Researcher: A helical methionine lies amid the hydrophobic side chains of this site, with charged residues around them. The target is the DUF3791 domain-containing protein from Treponema primitia, and the binder is a 68-residue minibinder.

Target sequence: MSDTHPKQADLESLRKESLEKDIIAIIANKANIDVRVAMDIYFHSSLSVQIDGGVYGIQYLDARYLADDLMENESELFAKLVD

Starting binder: SREGERKLAALIAGYERLIEESKNPEVVQDARRALRIGRIWADFGFSAKDVYEELLPLYRRIVELDRQ

This is the structural model for those sequences.
Amino acid sequence: MSDTHPKQADLESLRKESLEKDIIAIIANKANIDVRVAMDIYFHSSLSVQIDGGVYGIQYLDARYLADDLMENESELFAKLVD
Amino acid sequence: SREGERKLAALIAGYERLIEESKNPEVVQDARRALRIGRIWADFGFSAKDVYEELLPLYRRIVELDRQ
Repeated sequence: MSDTHPKQADLESLRKESLEKDIIAIIANKANIDVRVAMDIYFHSSLSVQIDGGVYGIQYLDARYLADDLMENESELFAKLVD
Repeated sequence: SREGERKLAALIAGYERLIEESKNPEVVQDARRALRIGRIWADFGFSAKDVYEELLPLYRRIVELDRQ
């Protein structure tokens, strides 16, 4: 009988992916910017590094909360969009 | 396109090989992150060709790191 279920590392990666996708979509909508720009902002953020490493269990927090946190705590990443 | 799909599949296989075989934990971490970025691009509806073009430079950099 072959084993076809996902490995634990694969499940963790999928969880991070789902969370990150949601954060990117939320900031794109709230900042009224193209998703490509939102991806660039997110993947240059300190938040993305924290989520990748699972610091303090941050990856289990709500995407809307984290998106708001990103926009408030790293607002400088967004300031470059409209000058 | 079918060519873009074949190219992306080959690139993903390359990333998966890095994850499975590299002894450098930074290479493995970076490769897993790159695959996650690619899946997010695809989820937003970008073509296989677009995803390939975004992931190829990351792959080359990670392979260079693995050689160090």

Modeller: That methionine is the target's Met39, which faces the binder's second helix. All structures and binding outcomes here come from computation, not measurement.

Researcher: Binder Gln29 hydrogen-bonds to target Asp52, Phe44 rests on target Lys21, Ile24, Val35 and Met39, and loop residue Phe46 touches target Val35 and Arg36. After Q29E, F44K and F46Y, does binding go down?

Modeller: Yes, predicted binding falls sharply, with no reliable placement of the binder. Lysine on a hydrophobic patch or glutamate near Asp52 could be responsible, but the changes cannot be separated.

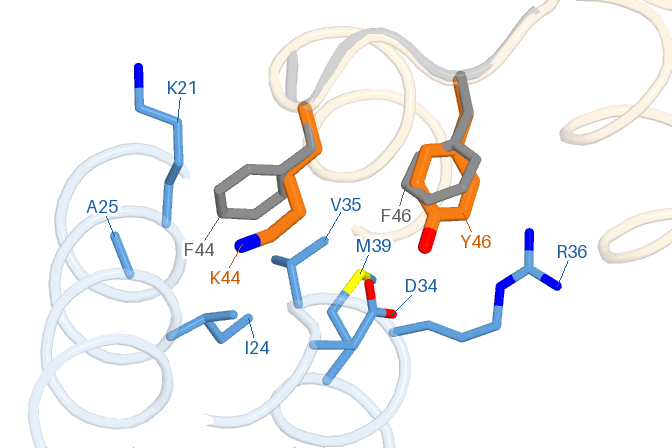
F44K and F46Y overlaid on the earlier pose near target Ile24, Val35 and Met39, with old side chains gray, new ones orange and target residues blue. Each close-up shows one of several predicted models, with close polar atoms joined by dashes; the text counts only contacts that most of the models share.

Researcher: Binder Arg36 touches target Lys16 and Glu17 and forms salt bridges with Glu20 and Asp52. Does R36E disrupt association?

Modeller: Yes, predicted association is weaker, and the binder's position is uncertain. The acidic patch probably repels the glutamate.

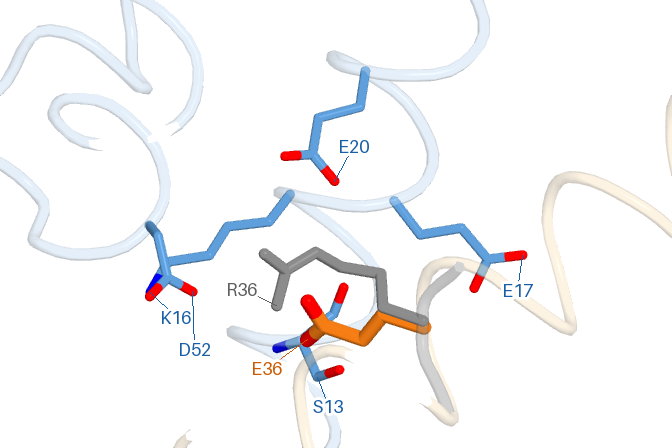
R36E overlaid on the earlier pose near target Glu17, Glu20 and Asp52.

Researcher: Binder Arg39 hydrogen-bonds to target Ser13 and forms a salt bridge with Glu17. Does R39Q make the binder less effective?

Modeller: No, it is predicted to be about equally effective. Glutamine still lies against Glu17, so the charge seems dispensable. The change is not kept.

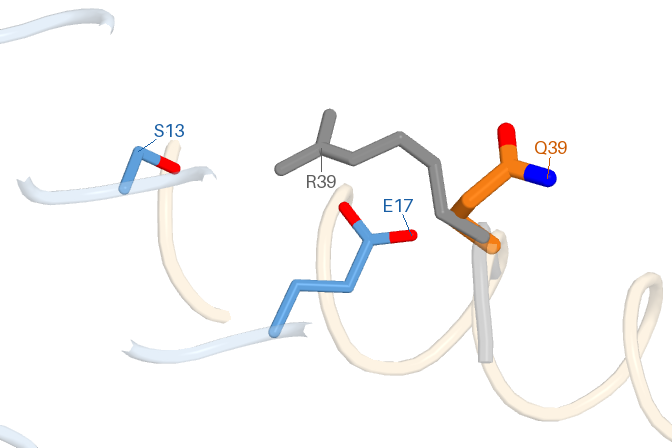
R39Q beside target Ser13 and Glu17.

Researcher: Binder Arg33 touches target Asp52 and hydrogen-bonds to the Phe43 backbone. With R33G, plus R36E at the acidic patch and F44L at the hydrophobic one, does binding drop?

Modeller: Yes, a large drop is predicted, and no dependable complex emerges. R36E already hurts alone; glycine may also loosen the helix, and leucine may cover less surface.

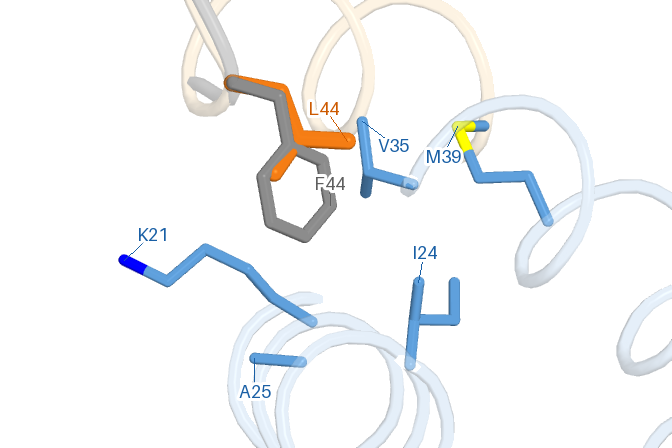
F44L overlaid on the earlier pose near target Ile24, Val35 and Met39.

Researcher: Binder Ile37 leans on target Phe43. Does I37F disrupt association?

Modeller: No, modelled association is essentially unaffected. The ring additionally reaches target Met39 and Tyr42, without evident benefit. The starting binder remains the best design so far.

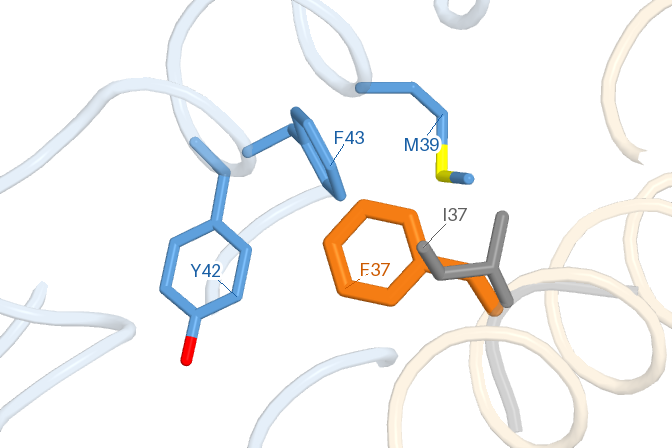
I37F beside target Met39, Tyr42 and Phe43.

Researcher: Binder Asp43 touches target Lys21 and sits near Glu17. Does D43S render the binder less effective?

Modeller: No, it is predicted to be more effective. Serine keeps the Lys21 contact and probably relieves repulsion from the negatively charged Glu17. This becomes the best design so far.

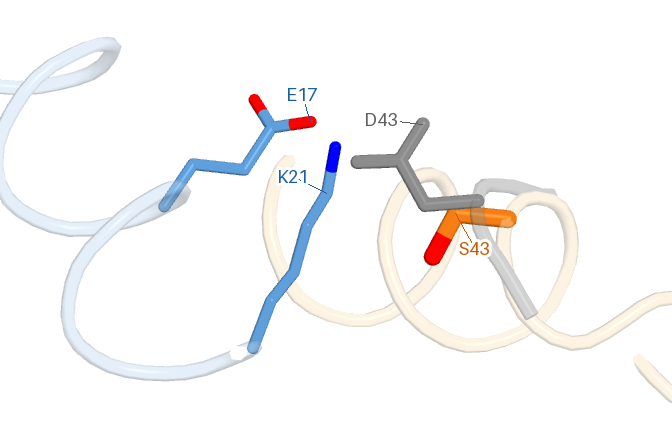
D43S beside target Glu17 and Lys21.

Researcher: Binder Ile40, on the second helix, touches target Glu17 and Met39. After I40M, does binding go down?

Modeller: No, predicted binding rises greatly. Methionine keeps those contacts and reaches target Glu20, Lys21, Ile24 and Phe43, suggesting that its long, flexible chain fills space that isoleucine cannot. Binder Ser43 gains hydrogen bonds to Lys21, while the links from binder Gln29 to target Asp52 and binder Arg32 to target Asp10 disappear. I40M is carried forward.

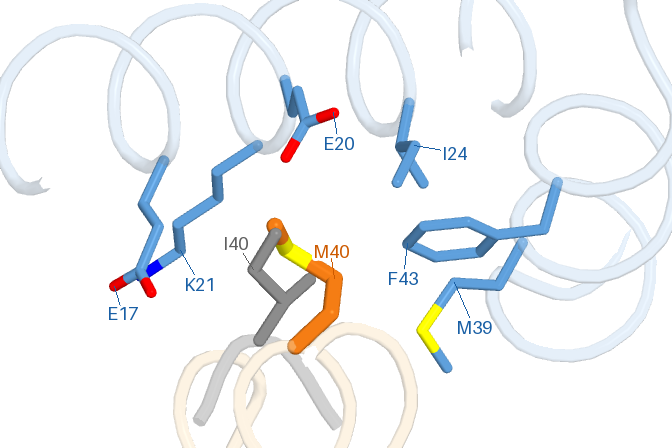
I40M among target Glu17, Glu20, Lys21, Ile24, Met39 and Phe43.

Researcher: Binder Arg39 still lies against target Glu17, pairing with its charge. Does R39A disrupt association?

Modeller: Yes, computed association weakens. Alanine hardly reaches Glu17, and binder Met40 loses touch with it too. Since glutamine is tolerated in the earlier design, side-chain reach probably matters more than charge.

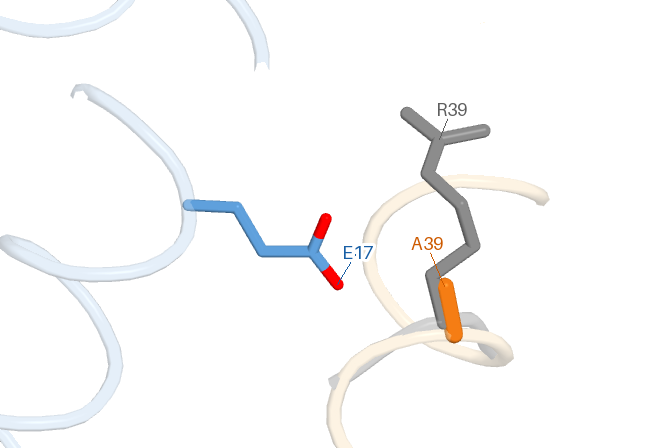
R39A beside target Glu17.

Researcher: Binder Phe46 now covers target Val35, Arg36 and Met39. Does F46I make the binder less effective?

Modeller: Yes, far less effective in the prediction. Isoleucine touches only target Arg36, which loses contact with binder Trp41. A new salt bridge from binder Asp50 to that arginine apparently cannot replace the ring's broad coverage.

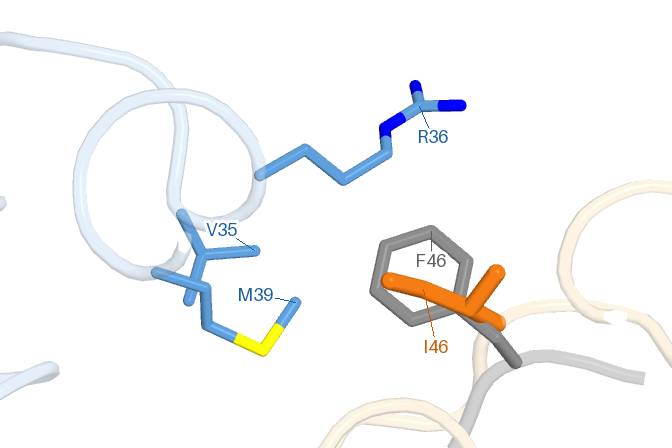
F46I beside target Val35, Arg36 and Met39.

Researcher: Binder Met40 nestles among target Glu17, Glu20, Lys21, Ile24, Met39 and Phe43. Does binding fall with M40W?

Modeller: Yes, predicted binding falls steeply, and the binder has no clear placement. Tryptophan's rigid rings are probably too bulky for this pocket.

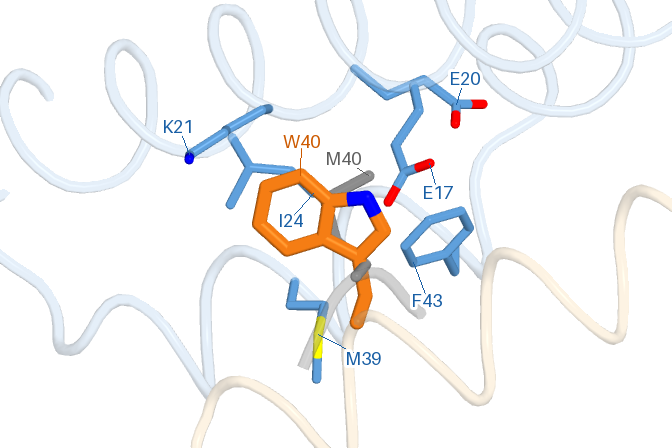
M40W overlaid on the earlier pose near target Ile24, Met39 and Phe43.

Researcher: Does M40L, replacing the same methionine in that pocket, disrupt association?

Modeller: Yes, severe disruption is predicted. Leucine retains target Glu20, Lys21 and Phe43 but misses Glu17, Ile24 and Met39. It is hydrophobic too, so its shorter, branched shape is the likely problem.

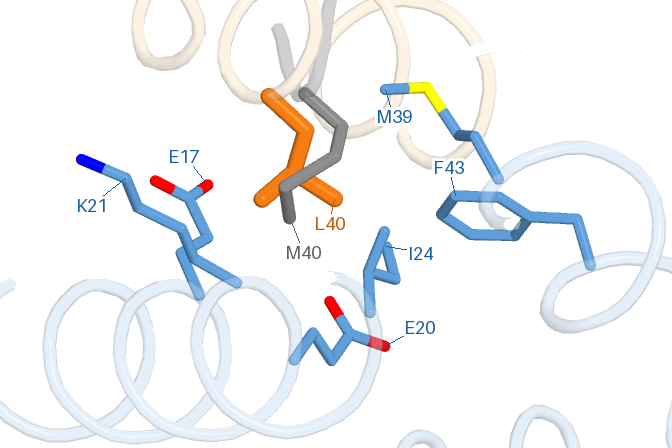
M40L near target Glu20, Lys21, Ile24, Met39 and Phe43.

Researcher: Does M40F, in the same pocket, leave the binder less effective?

Modeller: Yes, it is expected to be much less effective, with no trustworthy bound arrangement. A flat ring presumably cannot bend into the space as methionine does.

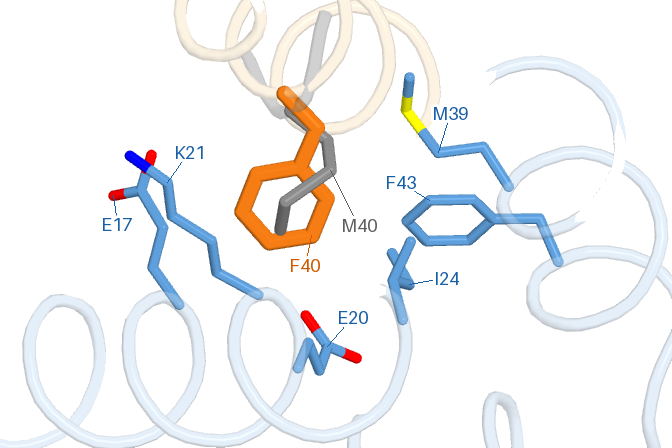
M40F overlaid on the earlier pose near target Ile24, Met39 and Phe43.

Researcher: F46D replaces the ring over target Val35, Arg36 and Met39. Does binding go down?

Modeller: Yes, predicted binding drops a long way, leaving the complex poorly defined. Aspartate could in principle pair with the arginine, but probably suits its hydrophobic neighbours badly.

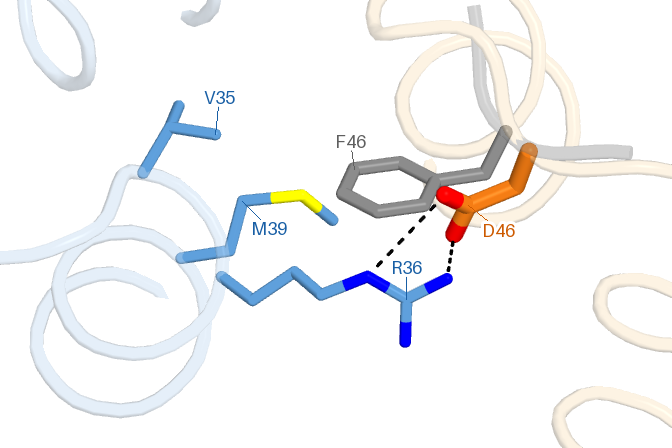
F46D overlaid on the earlier pose near target Val35, Arg36 and Met39.

Researcher: Does I37V, where the binder's isoleucine meets target Phe43, disrupt association?

Modeller: No, predicted association stays about the same. Valine still touches Phe43, and binder Phe44 picks up target Ala25. The position seems tolerant of different hydrophobic sizes, and Ile37 stays.

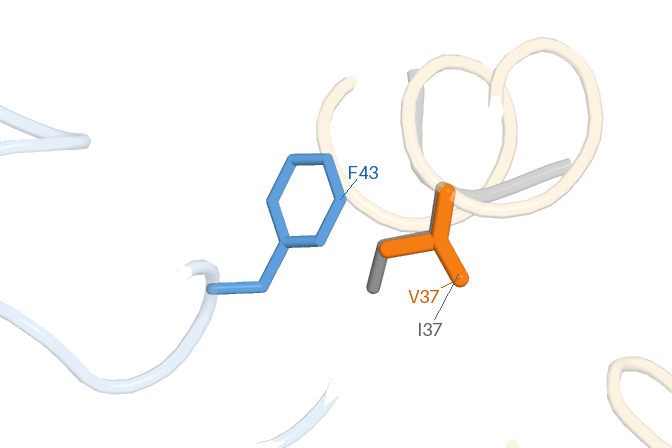
I37V beside target Phe43.

Researcher: Binder Trp41 rests against target Arg36 and Met39. Does W41Y render the binder less effective?

Modeller: Yes, less effective as modelled. Tyrosine keeps both partners, so the contacts do not explain the loss; tryptophan's broader surface may matter.

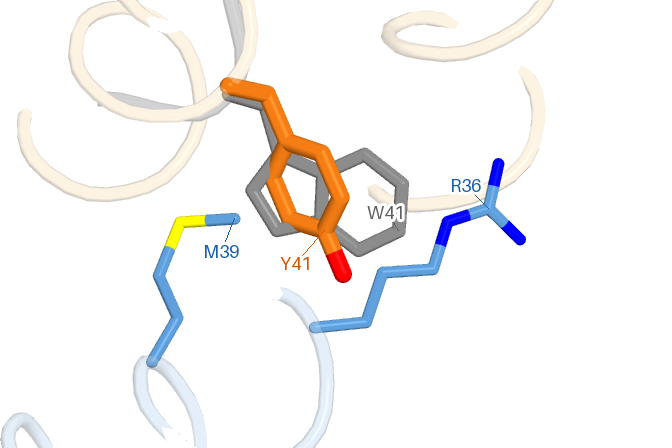
W41Y beside target Arg36 and Met39.

Researcher: Binder Met40 occupies the pocket, Phe46 covers target Val35, Arg36 and Met39, and Asp50 on the third helix has no lasting contact. After M40I, F46I and D50E, does binding decline?

Modeller: Yes, predicted binding declines greatly. Ile40 reaches only target Glu17, Glu20 and Met39, and Ile46 only target Arg36, with which Glu50 forms a salt bridge. Lost packing probably dominates, since isoleucine also fares worse at each position separately.

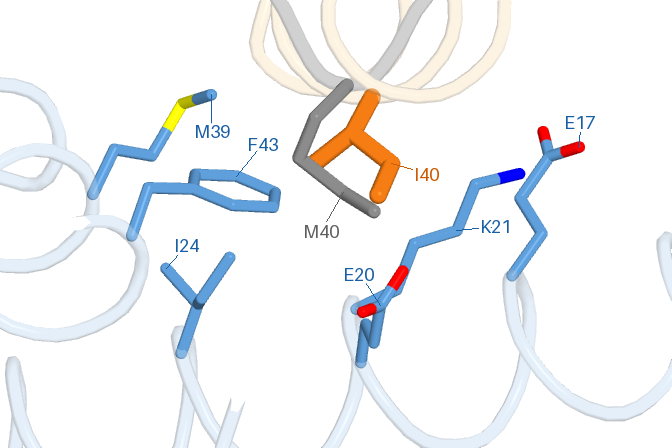
M40I near target Glu17, Glu20, Ile24 and Met39.

Researcher: Does F46K, again replacing the ring on target Val35, Arg36 and Met39, disrupt association?

Modeller: Yes, computed association is badly disrupted, with no convincing placement. Lysine likely sacrifices the ring's packing while bringing a positive charge near the target's arginine.

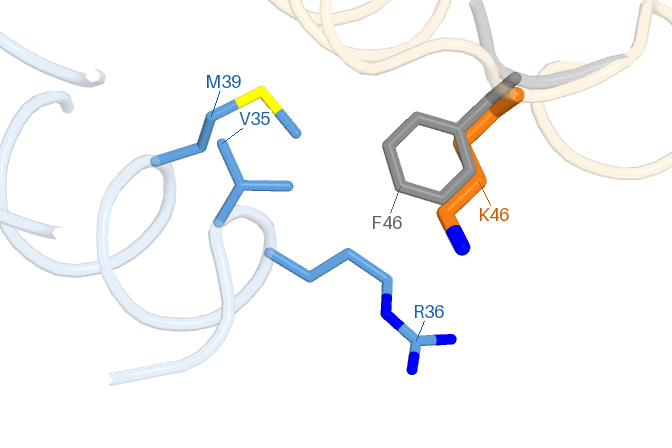
F46K overlaid on the earlier pose near target Val35, Arg36 and Met39.

Researcher: Binder Arg33 now touches target Phe43 and hydrogen-bonds to its backbone, while Ile12, on the first helix, and Asp50 make no consistent contact. Do I12V, R33K and D50E make the binder less effective?

Modeller: No, it is predicted to be more effective. Lys33 preserves the arginine's contacts, Val12 and Glu50 have no steady target partner, and binder Phe44 gains target Ala25. The contacts do not clearly explain the improvement, and no single change can take credit. This becomes the best design so far.

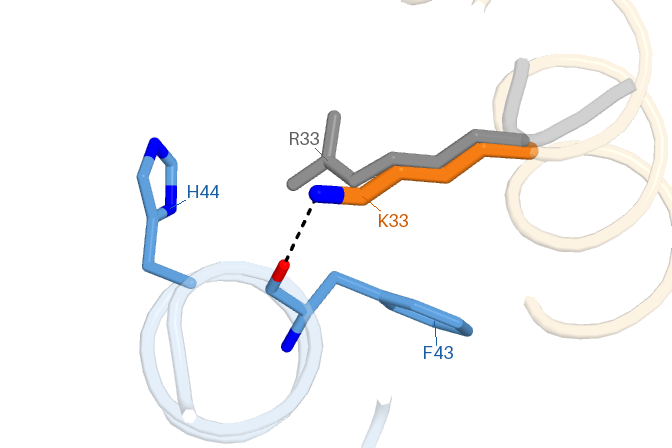
R33K beside target Phe43 and His44.

Researcher: In this design, binder Phe46 still covers target Val35, Arg36 and Met39. Does binding go down with F46I here?

Modeller: Yes, predicted binding falls sharply. Isoleucine keeps only target Arg36, binder Trp41 loses that arginine, and binder Lys33 loses target Phe43. Binder Glu50 gains a salt bridge to the arginine, but again this seems a poor substitute for the ring.

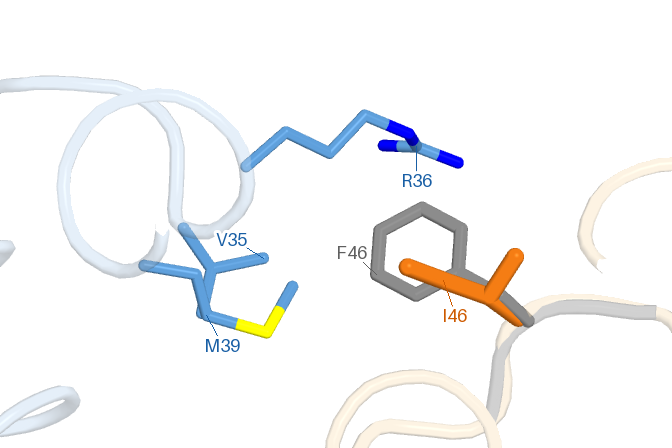
F46I near target Val35, Arg36 and Met39.

Researcher: Which design is best overall?

Modeller: The one carrying I12V, R33K, I40M, D43S and D50E. It is predicted to bind far better than the start, with a confidently modelled interface.

Final binder: SREGERKLAALVAGYERLIEESKNPEVVQDARKALRIGRMWASFGFSAKEVYEELLPLYRRIVELDRQ

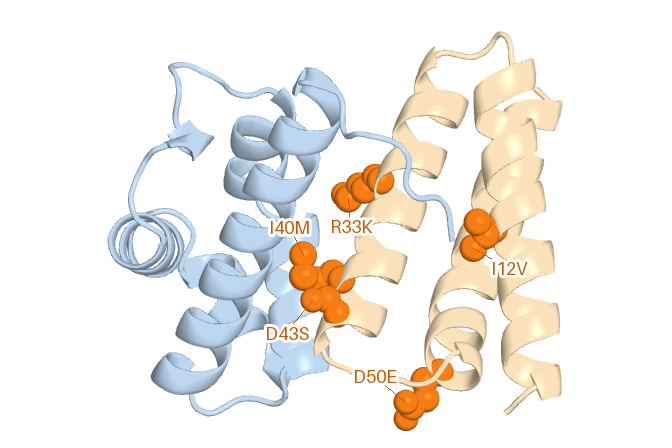
The whole final complex, with the target pale blue, the binder pale orange and side chains that differ from the start as orange spheres.

Researcher: What does this target want from a binder?

Modeller: The predictions favor a hydrophobic cluster around target Met39. On the binder, that means flexible, unbranched methionine at 40, tryptophan at 41 and phenylalanine at 46. Phe44 belongs to the cluster too, though it is never changed alone, and position 37 accepts isoleucine, valine or phenylalanine.

Around the cluster, they favor binder Arg36 facing target Glu20 and Asp52, a side chain at 39 long enough to reach target Glu17, and neutral serine at 43 beside target Lys21. Either lysine or arginine at 33 can reach the backbone of target Phe43.

They disfavor acidic residues at binder positions 36 and 43, alanine at 39, branched or aromatic residues at 40, tyrosine at 41, and isoleucine or charged residues at 46. An extra salt bridge at the edge is not expected to repay the loss of close packing in the cluster.